# Reshaping a helical minibinder against a Bacteroidota SET domain protein

The starting design was a 69-residue, three-helix minibinder that laid its second and third helices against a SET domain-containing protein from Bacteroidota. Every structure and binding effect described here was computed, not measured.

Target sequence: MTIKPQYLEIKTSQLPGAGLGLFTRVFIPSGSLVIEYKGVVTTWEAVRDQIHNDYIYYLSSRHVIDAGPTPKALARYANDAKGIKQVPGINNNCIFKKLNGRIYIKARVDILPGSELFVSYGKQYWDTARNNAEIEKRRKEEEVREAARRQVEEEEKDKH

Starting binder: MESLYDIAQNYLKRIREVAEKGDPNAKEEALELLDEFLKKADKRGDDEDESFFQFAFRLMFQIISRIER

The two are predicted to dock like this:
């Protein structure tokens, strides 16, 4: 059971530079399905050349949801709160949920009336993966610096 | 067994390399790599894999869009 569209509204996002966002006028309990990600149902072949289309949701090669031509579909306005620069106090409160071949925005936590809906595109998972890659990069850089220090120390010992 | 994360990192690297090299067919080569990634990722299982897949897909598509400009 999803929230009726009349209880959702589009207005300026709290995220600087994000443009429009999706807001709720009502309380949404944790675990509730909020709204379906609607668009033109098509195939990957039909859209693969539309490389500037930011609104493609890929389920399978024969099941693509293209919200590019549907500006009235509300779910496309939900932003992800977790970019490179994050605003303190603004966090994702929703996640995408695949159910019966459809994509929904689902509440992760209780959401108060007036709140902006922010949908995680797996940011927590991506943050962990990004952090691991960054840790490995730093570890490699430290190994290079450590090897350089040892080289200098060994050269100094050889002079003595 | 190769995880979805490992598959995505492999294809991201290869798509970036094609984009940087700039051969005359770079866009179509990169799209063919994306097609392969999508086929390999077709059997993703849970909500975490789904969210990660959508991010990886969008990132690959964004990289390809820059080849034409």
């Amino acid at each position: 059971m999803t929230i009726k569209p009349q209880y959702l509204e589009i207005k300026t996002s709290q995220l600087p530079g994000a443009g429009l966002g999706l807001f709720t006028r009502v309380f949404i309990p944790s675990g509730s399905l909020v709204i379906e990600y609607k668009g033109v149902v098509t195939t990957w072949e039909a859209v693969r050349d539309q490389i500037h289309n930011d609104y493609i949701y890929y389920l399978s090669s024969r099941h693509v949801i293209d919200a590019g031509p549907t500006p009235k579909a509300l779910a496309r306005y939900a932003n992800d709160a977790k970019g490179i620069k994050q605003v303190p106090g603004i966090n994702n409160n929703c996640i995408f949920k695949k159910l019966n071949g459809r994509i929904y925005i689902k509440a992760r936590v209780d959401i108060l009336p007036g709140s902006e809906l922010f949908v995680s595109y797996g940011k927590q998972y991506w943050d962990t993966a990004r952090n691991n890659a960054e840790i490995e990069k730093r570890r490699k850089e430290e190994e290079v610096r450590e090897a350089a220090r040892r080289q200098v120390e060994e050269e100094e010992k050889d002079k003595h | 067994m190769e995880s979805l994360y490992d598959i995505a990192q492999n294809y991201l690297k290869r798509i970036r390399e094609v984009a940087e090299k700039g051969d005359p067919n770079a866009k179509e080569e990169a799209l063919e790599l994306l097609d392969e990634f999508l086929k390999k990722a077709d059997k993703r299982g849970d909500d975490e894999d789904e969210s990660f897949f959508q991010f990886a897909f969008r990132l690959m598509f964004q990289i390809i869009s820059r080849i034409e400009r």

On the binder's second helix, L34 and L38 leaned on target W44, while E28 and D35 formed salt bridges with target R48. Loop residue R44 and third-helix Q54 hydrogen-bonded to the backbone of the target strand carrying Y58. The third helix also paired D47 with target K97 and spread its phenylalanines from target W44 and I51 across to Y125 and W126. Each step below was made on the current lead, initially this design, and compared with it.

## L31D

Binder L31, on the second helix, rested against target R48. Following L31D, the binder was predicted to bind more weakly, and the swap was dropped.

The aspartate hardly reached R48, and binder E28 lost its salt bridge to that arginine. A nearby positive charge was evidently not enough: the position probably suits a longer, nonpolar side chain that can lie along the arginine's stem.

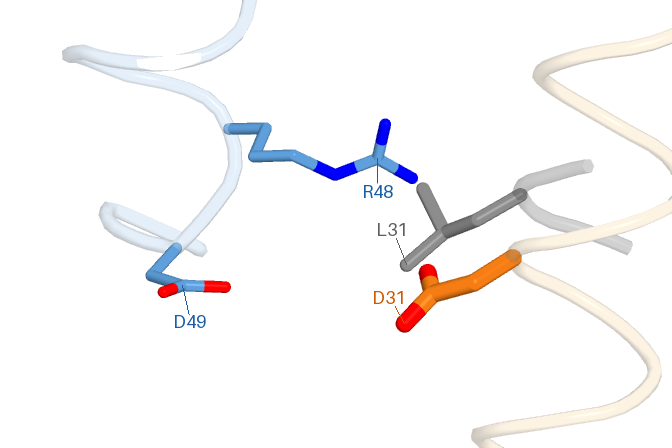
L31D beside target R48 and D49, with the old side chain in gray, the new one in orange and target residues in blue. Here and below, any dashes link polar atoms that lie close in one sampled model; some don't hold up in repeat predictions, and the text doesn't count them.

## R58E

Binder R58, on the third helix, only grazed target Y37, D54, I56, Y57 and Y121. With R58E, the complex was expected to be less stable, so arginine stayed.

The variant could not be placed with confidence. An acid near target D54 may be unwelcome, but there were no reliable contacts to test that idea against.

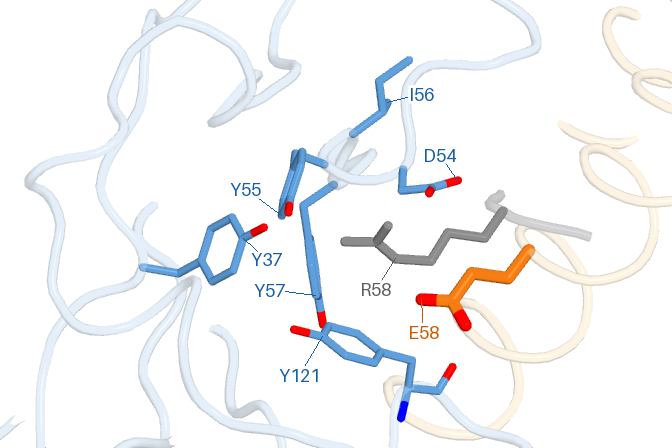
R58E with target Y37, D54, I56, Y57 and Y121.

## R58Y/E68V

This step changed the same lightly engaged arginine along with binder E68, a tail residue with no consistent target contact. The pair was classed as neutral for predicted affinity and was not kept.

Neither new residue settled on the target. The pose shifted, gaining packing such as binder L12 on target W126 but losing binder R44's hydrogen bonds to the strand. Gains and losses may have cancelled.

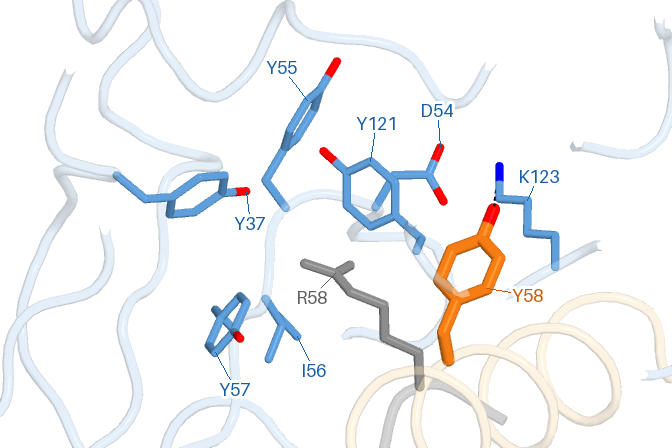
R58Y with target residues including D54, Y57, Y121 and K123.

## S65N

Binder S65, late in the third helix, sat against target I51. Introducing S65N decreased the predicted affinity, and the lead was unchanged.

No trustworthy pose emerged, leaving the cause open. Asparagine is bulkier than serine and a poor helix former, and either could matter here.

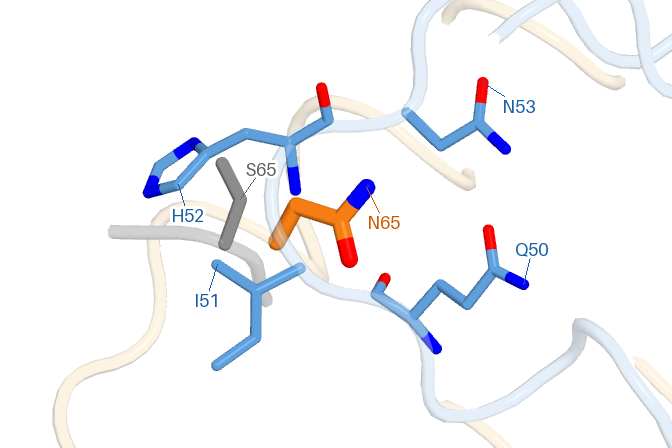
S65N by the target loop of Q50, I51, H52 and N53.

## F61K

Binder F61, on the third helix, packed against target W44, R48, Q50, I51 and I56. With F61K adopted, the target was predicted to be held far more tightly, and this became the current lead.

The lysine kept the I51 contact and hydrogen-bonded to the backbone of target N53. The binder's first helix also engaged, bringing A8, Q9 and L12 onto target W126. This loop probably suits lysine because its flexible stem can cover the isoleucine while its amine reaches exposed backbone, which a phenyl ring cannot do.

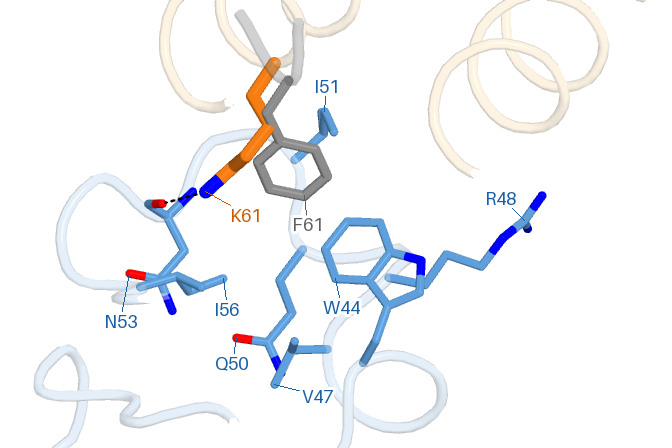
F61K among target W44, R48, Q50, I51, N53 and I56.

## Y5V

In the new lead, first-helix Y5 lay across target W126, A129, R130 and A133. After Y5V, modelled binding was about as strong as before, and tyrosine was retained.

Valine touched only A129. Shedding so much contact at so little cost suggested that this outlying patch contributed little.

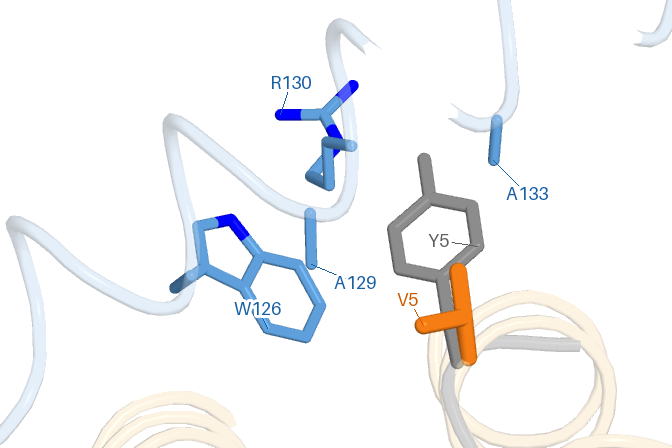
Y5V facing target W126, A129, R130 and A133.

## R58Q

Binder R58 now packed on target Y121 and hydrogen-bonded to its backbone. Given R58Q, the complex was computed to be less stable, and the swap was discarded.

Glutamine bonded to the backbone of target I56 instead, and binder Y5 came off the target helix despite new contacts elsewhere. Since glutamate also fared poorly while tyrosine was tolerated alongside E68V, side-chain size may matter here as much as charge.

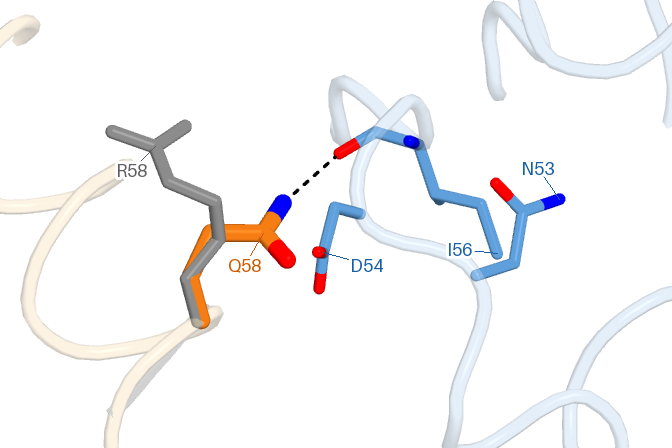
R58Q near target N53, D54 and I56, with the old binder laid onto the new pose.

## I64V

Binder I64, on the third helix, packed against target I51. I64V came out as affinity-reducing in the prediction and was left behind.

Valine still touched I51, but binder Y5, A8 and Q9 all lost target W126. Removing a methyl group may have altered how the bundle sat, though the local contact did not explain the result.

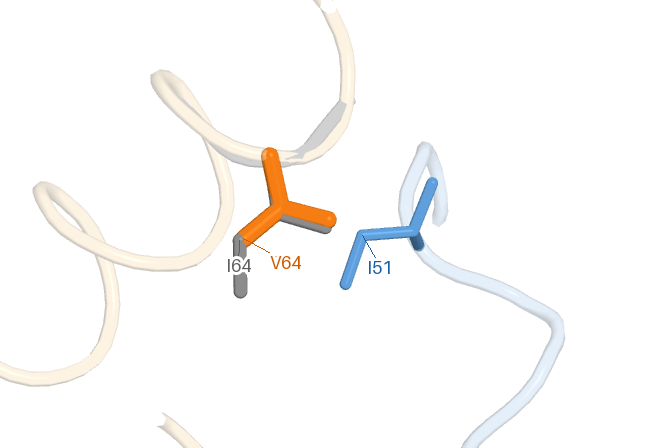
I64V against target I51.

## S51E

Binder S51, early in the third helix, touched target Y125. Introducing S51E increased the computed affinity, and the variant took over as the current lead.

Glutamate formed a salt bridge with target R138, while binder D42 gained contacts with target Y58 and the S61 backbone. Some first-helix packing was lost. The longer, charged side chain probably helped by reaching a polar partner beyond serine's range.

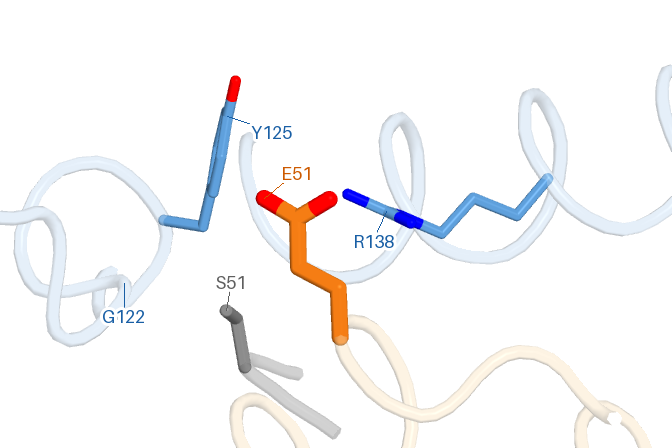
S51E with target G122, Y125 and R138.

## L31M

Binder L31 still rested on target R48. With L31M, the target was expected to be held about equally tightly, so leucine remained.

Methionine preserved that packing and extended to target I51, while binder L59 lost target W126. Set beside the aspartate result, this suggested that a sizeable nonpolar residue was sufficient.

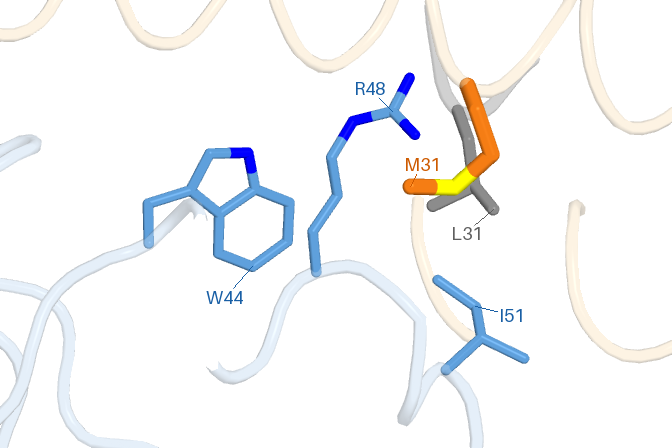
L31M beside target W44, R48 and I51.

## E51S/F52Y

Binder E51 paired with target R138, and its neighbor F52 packed on target I135 and R138. Following E51S/F52Y, predicted binding was far weaker, and both swaps were rejected.

The pose moved. Serine bonded to the backbone of target F96 and S120, and tyrosine to target T128, but the salt bridge was gone and binder D42 lost target Y58 and S60. Reverting position 51 probably cost something, although the tyrosine's share could not be separated.

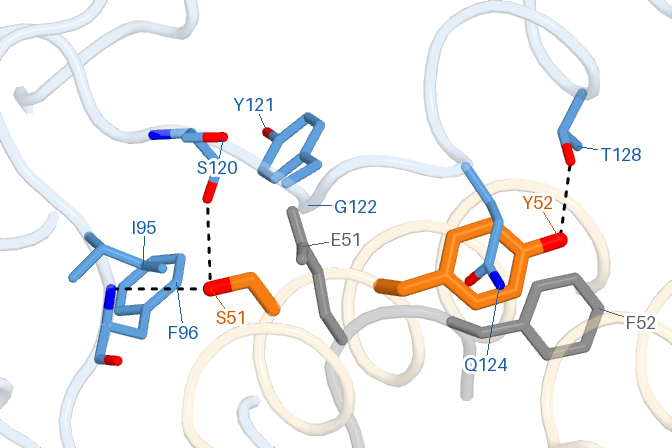
E51S/F52Y among target F96, S120, Y121, Q124 and T128.

## L38P/F52Y

Here the same F52 swap was combined with one at binder L38, which packed on target W44 and Y58. With both in place, the modelled complex was far less stable, and the lead stood.

Proline kept only Y58, tyrosine found no lasting partner, and binder D42 again lost its hold in a shifted pose. Proline likely distorted the second helix, but F52Y was common to both costly pairs and may have contributed.

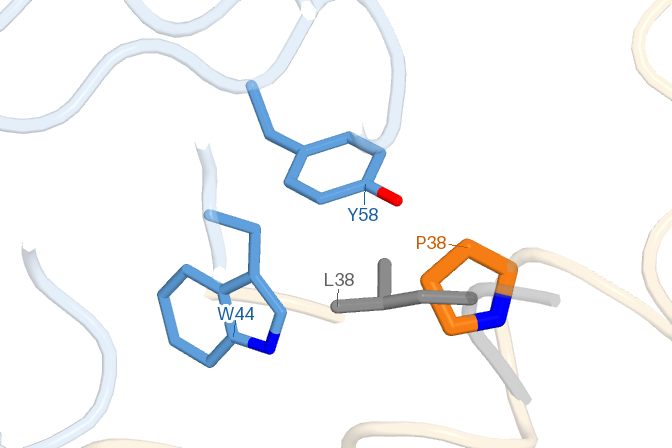
L38P next to target W44 and Y58.

## R66F

Binder R66, near the end of the third helix, had no regular contact with the target. R66F was predicted to be affinity-neutral and was not carried forward.

Phenylalanine found no partner either, as one might expect of a position lying clear of the target in this pose.

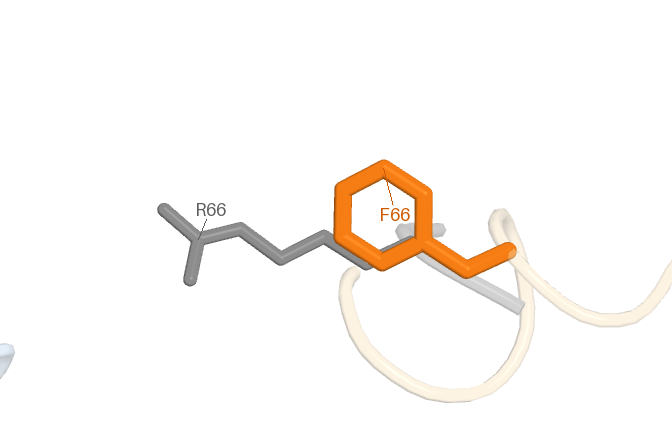
R66F, with no target residue near enough to be drawn.

## E51P/Q54S

Binder E51 held target R138, while binder Q54 packed on target Y57 and bonded to the Y58 backbone. Introducing E51P/Q54S lowered the predicted affinity, and neither swap was kept.

Proline touched target Y125, and serine merely brushed target Y121. Binder R44 also lost its bond to the target L59 backbone. Giving up both the salt bridge and strand hydrogen bonds plausibly outweighed some recovered first-helix packing.

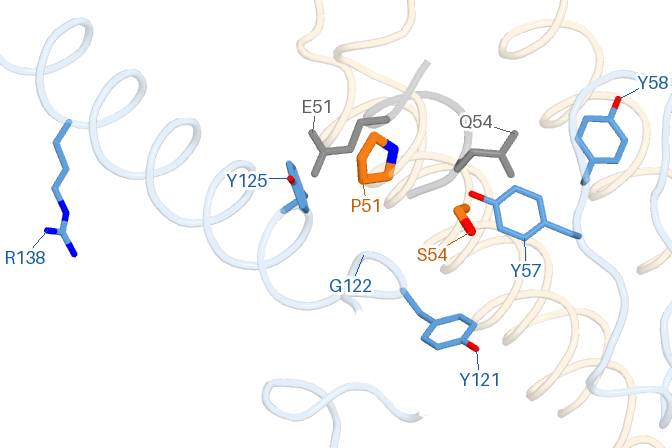
E51P/Q54S with target Y57, Y58, Y121, Y125 and R138.

## D35A/F53V

Binder D35 hydrogen-bonded to target W44 and formed a salt bridge with R48, while binder F53 packed on target Y58. With D35A/F53V, the target was predicted to be held far more weakly, so the lead was retained.

Alanine scarcely met W44, valine still touched Y58, and the pose shifted. Losing the aspartate's polar anchoring is the obvious suspect, though the smaller residue at 53 could also have loosened the fit.

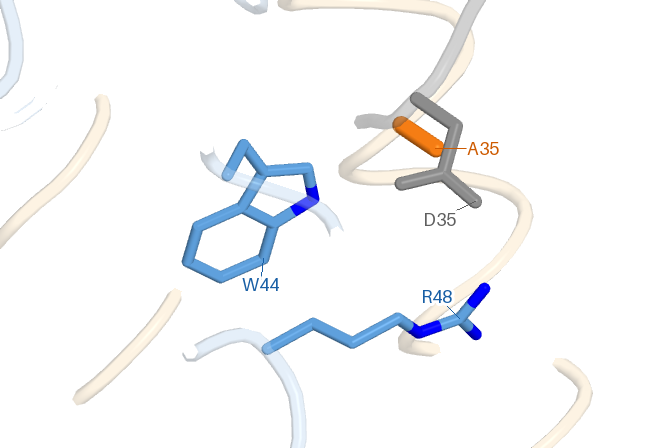
D35A beside target W44 and R48.

## F55S/L59A

On the third helix, binder F55 packed on target G122, Y125, W126 and N131, and binder L59 on W126 and N131. Following F55S/L59A, the binder was predicted to bind more strongly, and this became the current lead.

In a shifted pose, serine hydrogen-bonded to the backbone of target Y121, G122, Q124 and Y125, while alanine packed on Q124 and T128. Binder R58 and Q62 settled against target Y125. Smaller side chains probably let the helix approach backbone that the bulky pair had covered, though neither swap was tested alone.

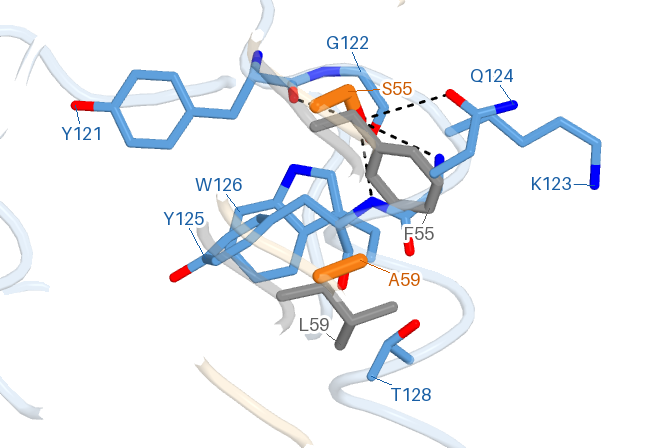
F55S/L59A along the target segment from Y121 to T128.

## L31M

In this lead, too, binder L31 lay on target R48. With L31M added, the complex was expected to be about as stable as before, and leucine was kept.

Methionine again reached both target R48 and I51, and again the extra contact appeared to add little.

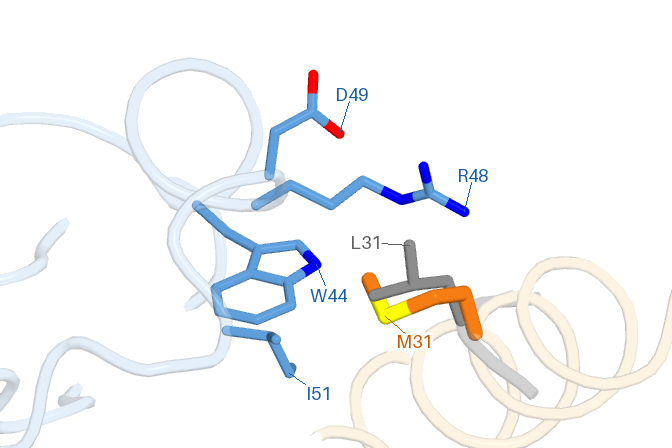
L31M with target W44, R48, D49 and I51.

## The resulting design

The best design carried S51E/F55S/L59A/F61K. It was predicted to bind far better than the start, with a confidently modelled interface.

Final binder: MESLYDIAQNYLKRIREVAEKGDPNAKEEALELLDEFLKKADKRGDDEDEEFFQSAFRAMKQIISRIER

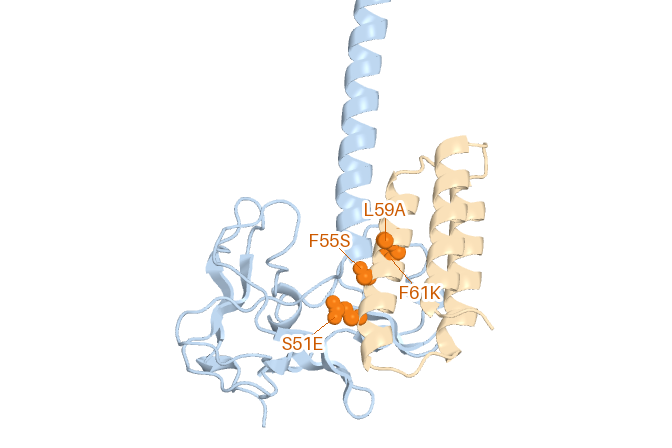
The whole final complex, with the target in pale blue, the binder in pale orange and side chains that differ from the start as orange spheres.

## What this target wants

The predictions favored a mixed nonpolar and acidic face over target W44, R48 and Y58. Binder L34, L38, F53 and F57 supplied packing, E28 and D35 paired with R48, and position 31 accepted leucine or methionine. Binder D42, R44 and Q54 hydrogen-bonded along the target's Y58 to S61 stretch, and D47 paired with target K97. These contacts look worth preserving, although most were never tested singly.

Along the third helix, the models rewarded reaching target backbone over adding bulk. They favored lysine at 61 for the target's I51 to N53 loop, and serine at 55 together with alanine at 59 for its Y121 to T128 segment. Glutamate was preferred at 51, though its partner changed from target R138 to S120 in the final pose. Arginine at 58, isoleucine at 64 and serine at 65 were best left alone, while the swaps at 5 and 66 mattered little in the poses tested.

The predictions argued against aspartate at 31, glutamate or glutamine at 58, valine at 64 and asparagine at 65. Helix prolines, F52Y and the trimming of D35, F53 or Q54 also warrant caution, although each appeared only in paired swaps.